# Fitting a nanobody to a DUF2237 protein

The surface this nanobody covers on its target, a DUF2237 domain-containing protein, is a patchwork of loops, helices and a little strand. The loops offer many hydrophobic and aromatic side chains, while the helices offer mostly charged ones.

The target's sequence is: MPTPKRSNAKNVLGSDLAVCSMEPMTGFYRDGCCNTGGQDVGLHVVCAEMTADFLEFSRARGNDLSTPMPMYEFPGLKPGDRWCLCAARWKEAYDAGMAPKVHLEATHISALEFASLEELQEFATESN

The 122-residue nanobody starts as: EVQLVESGGGLVQPGGSLTLSCAASGFTFSFWIMAWYRQAPGKKRELVAGINGGGRTYYMDSVKGRFTISRDNAKNSVYLQMNSLRAEDTAVYYCARADREFFLFDAEFASWGQGTLVTVSS

Folding the sequences together gives this model.
């Protein structure tokens, strides 16, 4: 049956989708990659690096990312953690001037449904 | 404060159609995943359909092809078009905002409306 990683998935740069994080283990499928599928309504495709400011912004907007929820394989996030964020949540933060940095090679191409490549590139953590 | 007000429930014959509506307020609607859940007598509340701010949708298998979730971000509204209704669709239907986006399927993490009753009966 299918592997956790989709072998033909592409990032926003058009190359092969890279791993976002194995610690914490992220991704809708909890395989470390910001991959997506038909059941991923949230479009958890933006590989973002958490900051304290973003985590507090997210909590204030009703999306608590800091509290652990082990039954859902969600460890609670700390500044410095990488996580596959819902694309709409990244865009919300971007519009509010609170967007975290993103890892473009680990950000699935479907993120472009919510944010332009130029917007994502503005917040890229490294040139690859 | 988050407010979700459902309407459009009622009595309908098998094979009939019904449109549910939900008016939302108190939050930036377009960024939030919205959903319809239902709870039949004696059953657990179950996810029926969900929709993100960009229009990507999910449906439980038993309603796929019969129900359509939609949203109008300009009107802060979510809709559920229900066609080819069956007796097993009888339930209280709840509009919901998903508070924890990656756990859309867990009702514990949703904000809820009061519900609207749909009865499918001959």
């Amino acid at each position: 049956m299918p592997t956790p990683k989709r072998s033909n998935a592409k990032n926003v740069l058009g190359s092969d989708l890279a791993v976002c994080s194995m610690e914490p283990m992220t991704g809708f499928y909890r395989d470390g990659c910001c991959n997506t599928g038909g059941q991923d309504v949230g479009l958890h495709v933006v590989c973002a690096e958490m900051t304290a400011d973003f985590l507090e912004f997210s909590r204030a907007r009703g999306n608590d990312l800091s509290t652990p929820m082990p039954m859902y394989e969600f460890p609670g996030l700390k500044p410095g953690d990488r996580w596959c964020l819902c694309a709409a949540r990244w865009k919300e933060a971007y519009d509010a001037g609170m967007a975290p940095k993103v890892h473009l090679e680990a950000t699935h191409i479907s993120a472009l449904e919510f944010a332009s490549l130029e917007e994502l590139q503005e917040f890229a953590t490294e040139s690859n | 404060e988050v407010q979700l007000v459902e309407s459009g429930g009622g009595l309908v014959q098998p094979g009939g159609s019904l449109t549910l509506s939900c008016a939302a307020s108190g939050f930036t609607f377009s960024f939030w995943i919205m959903a319809w859940y239902r709870q039949a007598p004696g059953k657990k509340r179950e996810l029926v359909a969900g929709i993100n701010g960009g229009g990507r949708t999910y449906y439980m298998d038993s309603v796929k092809g019969r129900f359509t979730i939609s949203r109008d971000n300009a009107k802060n509204s979510v809709y559920l078009q229900m066609n080819s209704l069956r007796a097993e669709d009888t339930a209280v239907y709840y509009c919901a905002r998903a508070d924890r986006e990656f756990f859309l399927f867990d009702a514990e993490f949703a904000s809820w409306g009061q519900g609207t009753l749909v009865t499918v009966s001959s």

Structures and outcomes alike are computed, not measured: each change in binding reflects how favorably a variant's predicted interface is rated. Every mutant is built on the best design so far, called the template, and compared with it. Residues are numbered sequentially along each chain, not by an antibody scheme.

## CDR2 and CDR1 against the target's glutamates

What does R56N do to CDR2, where the binder's R56 lies against target L43 and forms a salt bridge with target E113? The modelled interface deteriorates. The mutant cannot be placed on the target with confidence, so its contacts are unknown. Asparagine is shorter than arginine and uncharged, which makes loss of the salt bridge a likely cause.

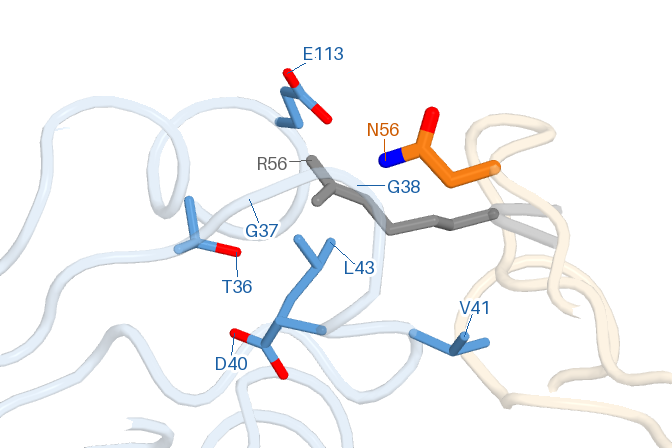
R56N near target V41, L43 and E113, with the old side chain in gray, the new one in orange and target residues in blue. The close-ups each come from a single predicted structure, whose polar contacts are dashed; some don't hold up in repeat predictions, and the text doesn't count them.

In CDR1, the binder's F31 rests on E92 in a target helix, so how does F31P fare? Proline makes the modelled interface deteriorate, and no reliable binding geometry emerges. The substitution removes an aromatic surface and restricts the backbone, and either change might unsettle the loop.

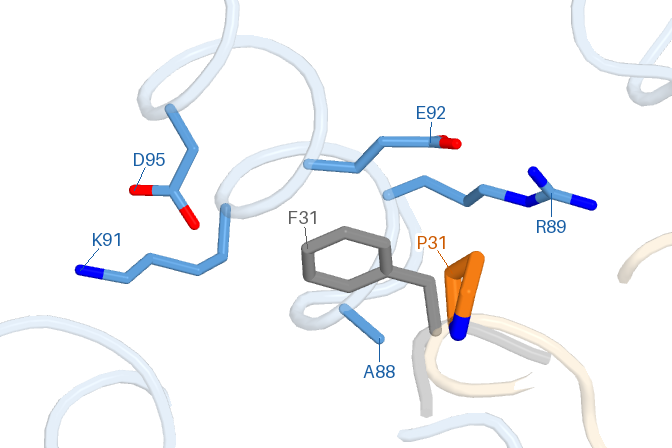
F31P beside target A88, R89, K91, E92 and D95.

## CDR3 at the target's Y72

The binder's D106 touches target Y72 and hydrogen-bonds to it. What happens with D106S? The modelled interface holds about steady, and the template keeps aspartate. Serine makes both of the same contacts, and binder F102 now also leans on Y72. A small hydrogen-bonding side chain seems sufficient here, with or without a negative charge.

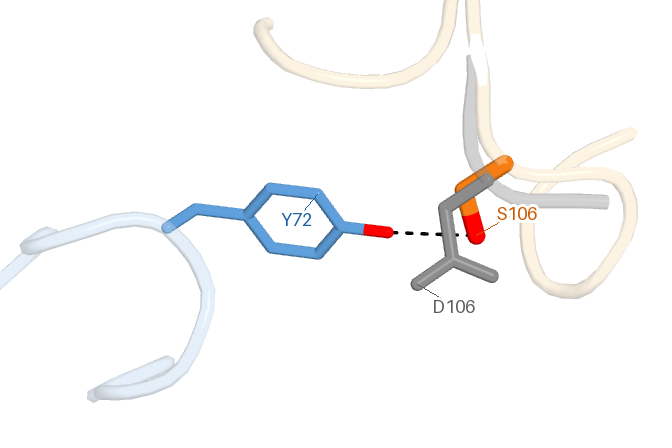
D106S next to target Y72.

## CDR1 along the charged helix

What comes of F31Y, which adds a hydroxyl to the binder ring resting on target E92? The modelled interface improves greatly, and this mutant becomes the template. Y31 lies against target K91 and E92, hydrogen-bonds to D95, and makes a backbone hydrogen bond to R89. Elsewhere, binder R100 gains a hydrogen bond to the backbone of target D64. Tyrosine probably suits this helix because its ring can cover the long side chains while its hydroxyl reaches a carboxylate.

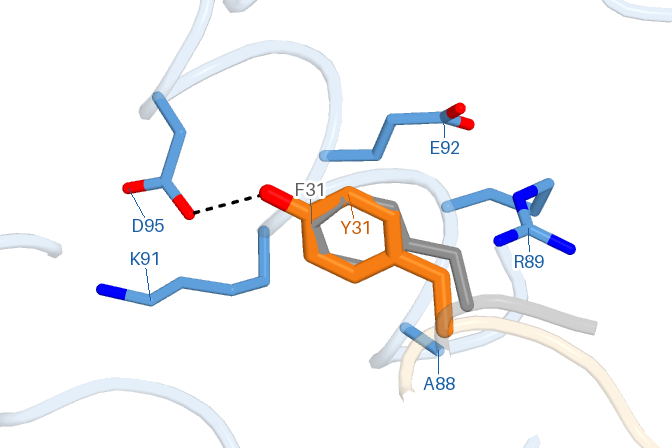
F31Y with target R89, K91, E92 and D95.

Next door, the binder's W32 sits against target R61 and R89. How does W32Y compare? It improves the modelled interface and joins F31Y in the template. Y32 gives up R61, stays on R89 and adds a hydrogen bond to target E92. The backbone hydrogen bond to R89 now comes from binder D99 instead of Y31. The likely lesson is that a polar link to this helix is worth more than tryptophan's broader ring.

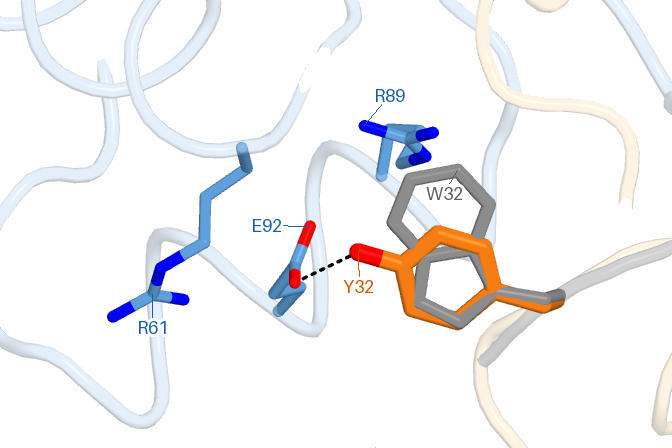
W32Y among target R61, R89 and E92.

## Around the target's F114 and V41

The binder's G53, in CDR2, only grazes target F114. What if G53S gives it a side chain? With serine, the modelled interface deteriorates. S53 brushes target A88 and F114 without forming a firm contact. The contacts do not explain the loss, though glycine may permit a backbone shape or close approach that serine hinders.

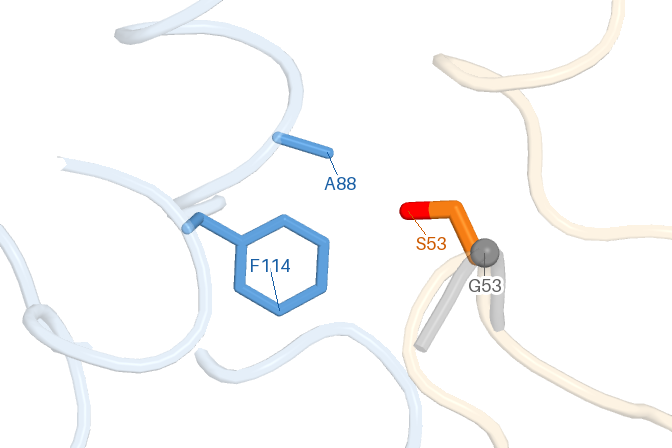
G53S near target A88 and F114.

How does the interface take I33Q, at a CDR1 isoleucine nestled against target V41 and G42? In the model it deteriorates, so isoleucine stays. Q33 retains V41 but not G42, and binder R100 no longer lies against target D64. A polar amide is probably a poorer partner than a branched hydrocarbon for this nonpolar stretch of loop.

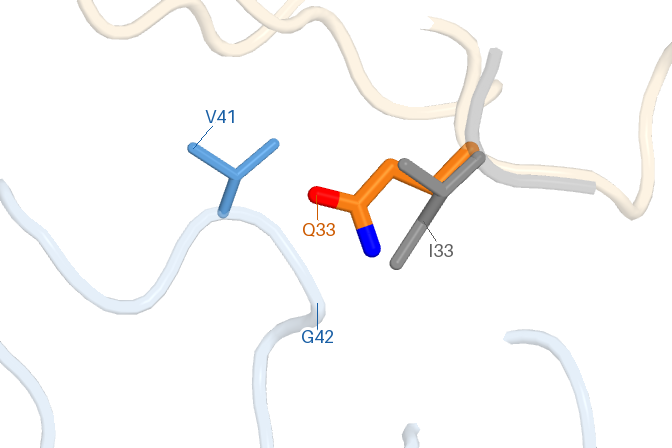
I33Q beside target V41 and G42.

The binder's G50 has no consistent contact with the target, so what does a large ring do in G50F? The modelled interface is essentially unchanged, and the substitution is not carried forward. F50 reaches target V41, and binder Y58 gains a hydrogen bond to target Q39. There appears to be room for the ring, but extra contacts need not add up to a better prediction.

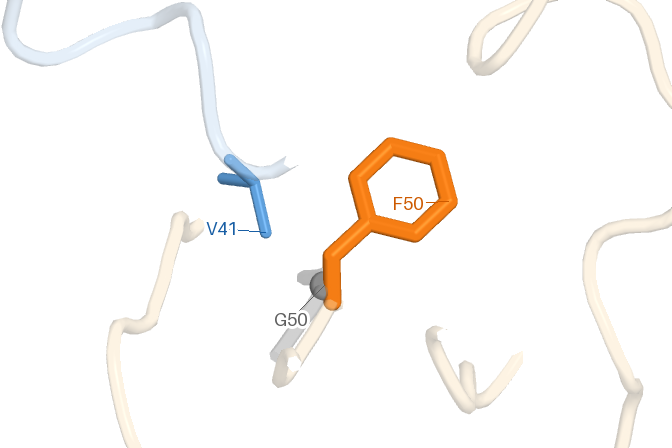
G50F next to target V41.

## CDR3 across the target's loops and strand

What follows from F103R, which replaces a binder ring lying on target Y72 with a long, positively charged side chain? The modelled interface improves, and the template now carries F31Y/W32Y/F103R. R103 still lies on Y72, while contacts shift around it. Binder Y32 settles against target E92, binder D99 against G62 and binder L104 against H44, whereas binder I33 loses G42 and binder R100 lets go of D64. Arginine can pair with an aromatic ring through a cation-π interaction, which may help, although the gain could equally come from the wider adjustment.

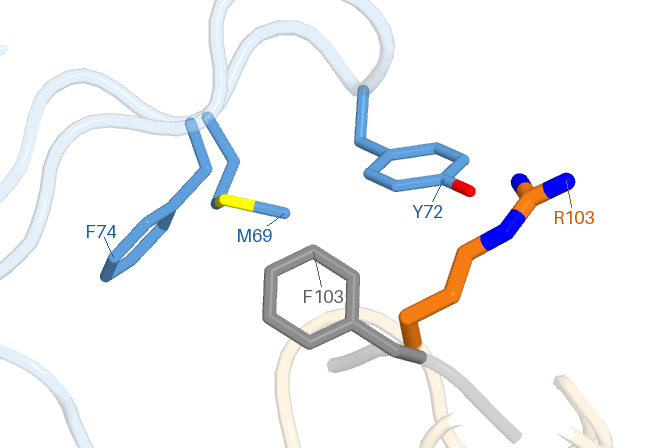
F103R with target M69, Y72 and F74.

The binder's E101 is tucked against target N63, L65, L85 and C86. It hydrogen-bonds to N63 and to the backbone of C86, and its own backbone bonds to H44 and N63. What does E101F make of this site? The modelled interface deteriorates sharply. F101 touches target G42 and H44 and keeps only the backbone bond to H44. Binder R100 regains target D64, but binder Y31, Y32 and D99 all lose some packing. A phenyl ring cannot accept the hydrogen bonds that a carboxylate does, so the mutant has probably lost an anchor for CDR3.

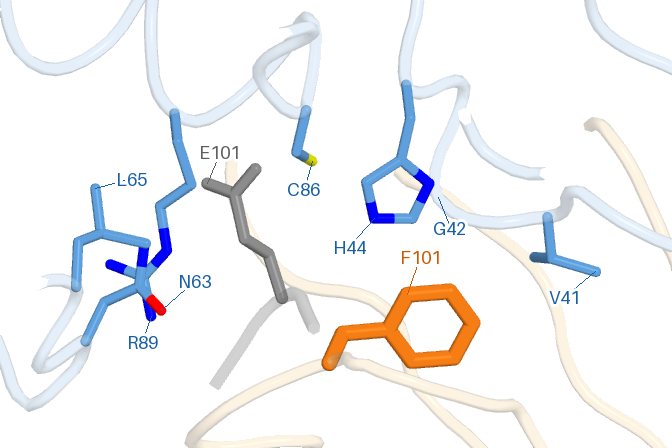
E101F amid target G42, H44, N63, L65 and C86.

With the binder's R103 lying on target Y72, what is the effect of R103Y? Tyrosine causes the modelled interface to deteriorate, and arginine remains. Y103 leaves Y72 and only skims target V41. Binder D106 moves against Y72, but binder Y32, Y58 and D99 lose their packing with target E92, V41 and G62, respectively. Both aromatic residues tested here trail arginine, suggesting that its charge or flexibility suits the site better than a ring.

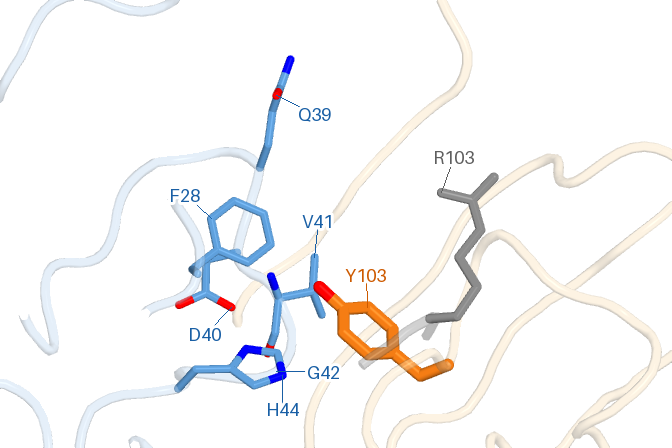
R103Y, with the old binder laid onto the new pose, near target Q39, D40, V41, G42 and H44.

## CDR2 between the target's V41 and F114

The binder's N52 touches target V41 and F114 and hydrogen-bonds to the backbone of V41. How does N52L, similar in size but nonpolar, behave? The result is a large deterioration in the modelled interface. L52 contacts target V41, G42 and L43, but both the hydrogen bond and the F114 contact are gone. Among other shifts, binder Y32 and R100 gain bonds to the target's backbone, while binder E101 loses its packing with target N63 and L65. Asparagine's amide may fix the position of CDR2 in a way that hydrophobic contact cannot.

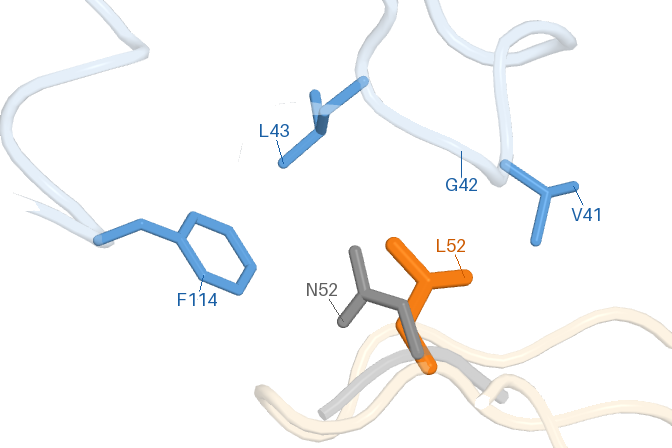
N52L beside target V41, G42, L43 and F114.

And what of N52I, which puts a side chain branched nearer the backbone into that same spot by target V41 and F114? Here too the modelled interface deteriorates severely. No dependable arrangement of the complex emerges, so there are no new contacts to read. Neither leucine nor isoleucine has a side chain that can bond to the V41 backbone, which supports the idea that the amide matters.

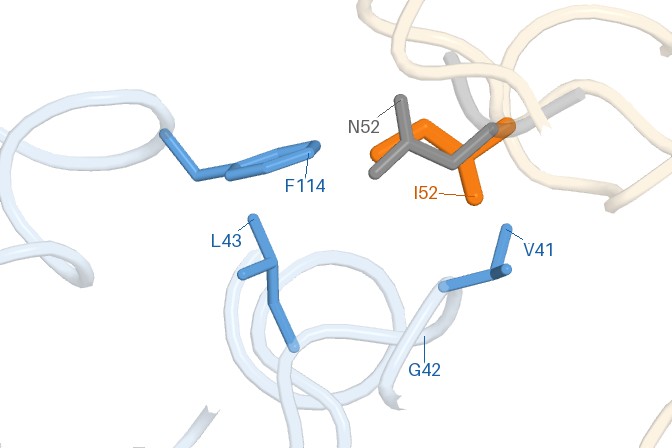
N52I with target V41, G42, L43 and F114.

What happens when G53M places a long, flexible side chain where the binder's glycine just grazes target F114? The modelled interface deteriorates markedly. M53 does make contact with target A88 and F114, so the contacts alone do not account for the result. Perhaps fitting a side chain here strains the turn next to binder N52.

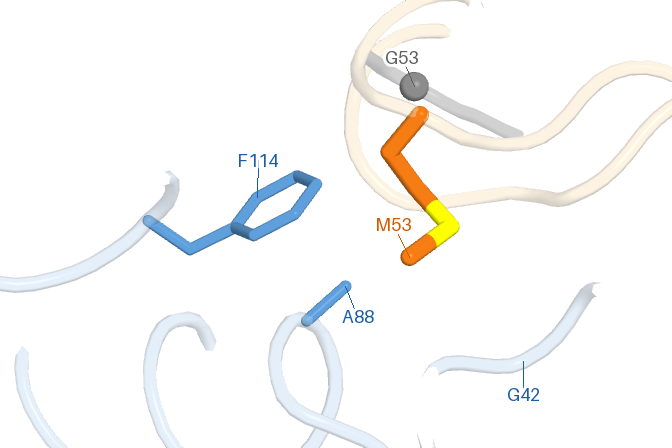
G53M near target G42, A88 and F114.

How does G53S fare now that the template includes R103, with binder G53 still at the edge of target F114? The modelled interface deteriorates, this time by a wide margin. S53 again makes only glancing contact with target A88 and F114. In CDR3, binder R100 picks up target N63 and D64 and binder E101 bonds to target W83, while binder D106 loses its hydrogen bond to target Y72. Since a small polar residue and a large nonpolar one both do harm, the site probably favors having no side chain at all.

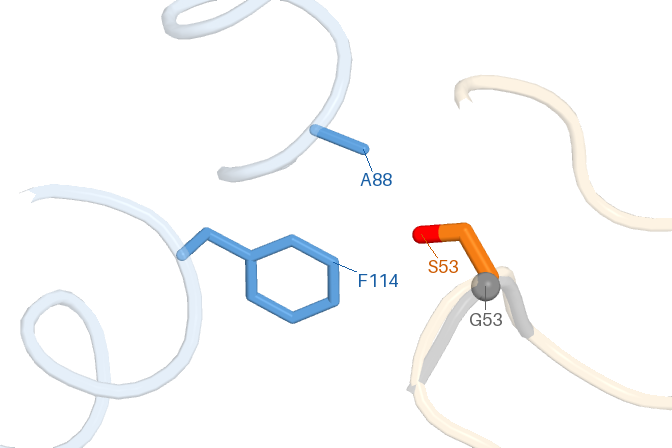
G53S in the template containing R103, beside target A88 and F114.

## The base of CDR3

The binder's A98 has only faint contact with target R89. What does the longer side chain of A98Q do? The modelled interface deteriorates, and alanine stays. Q98 engages R89 no more firmly, while binder R100 gains contact with target N63 and binder D99 loses target G62. The direct contacts say little, but added bulk at the base of the loop may nudge its neighbours out of place.

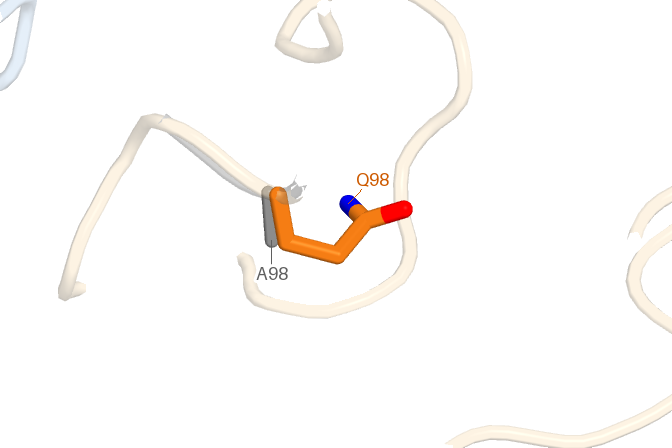
A98Q, with no target residue close enough to be drawn.

## What this target wants from a binder

The best design of the series is F31Y/W32Y/F103R, whose interface is confidently predicted and far better in the model than that of the starting design.

Its sequence is: EVQLVESGGGLVQPGGSLTLSCAASGFTFSYYIMAWYRQAPGKKRELVAGINGGGRTYYMDSVKGRFTISRDNAKNSVYLQMNSLRAEDTAVYYCARADREFRLFDAEFASWGQGTLVTVSS

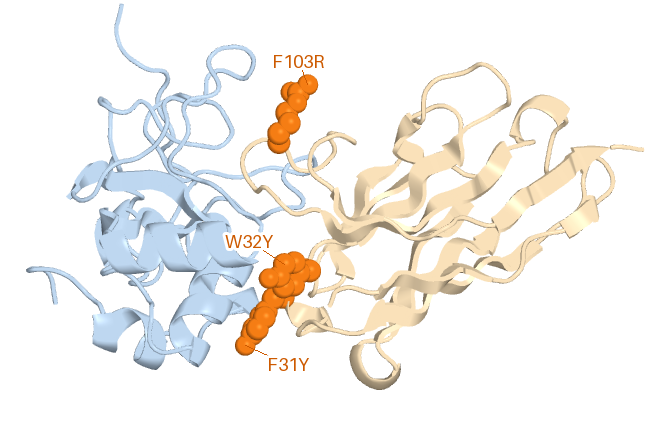
The whole final complex, with the target in pale blue, the binder in pale orange and the side chains of F31Y/W32Y/F103R as orange spheres.

Along the charged helix, the predictions favor rings that can also hydrogen-bond: tyrosine at binder positions 31 and 32, reaching target D95 and E92. The hydroxyl at 31 brings the largest gain. Beside them, a hydrophobic isoleucine at 33 suits target V41.

In CDR2, they favor asparagine at 52 for its bond to the V41 backbone, glycine at 53, and arginine at 56 opposite target E113. In CDR3, they favor glutamate at 101, bonded to target N63 and C86, and arginine at 103 against target Y72. Binder F102 and F109 also cover the patch around target M69 and Y72, although no mutant tests them. Position 106 accepts aspartate or serine, and position 50 accepts glycine or phenylalanine.

The predictions disfavor proline at 31, glutamine at 33 or 98, asparagine at 56 and an aromatic ring in place of R103. Their heaviest penalties come from putting a side chain at 53 and from trading the hydrogen-bonding groups of binder N52 or E101 for hydrophobic ones.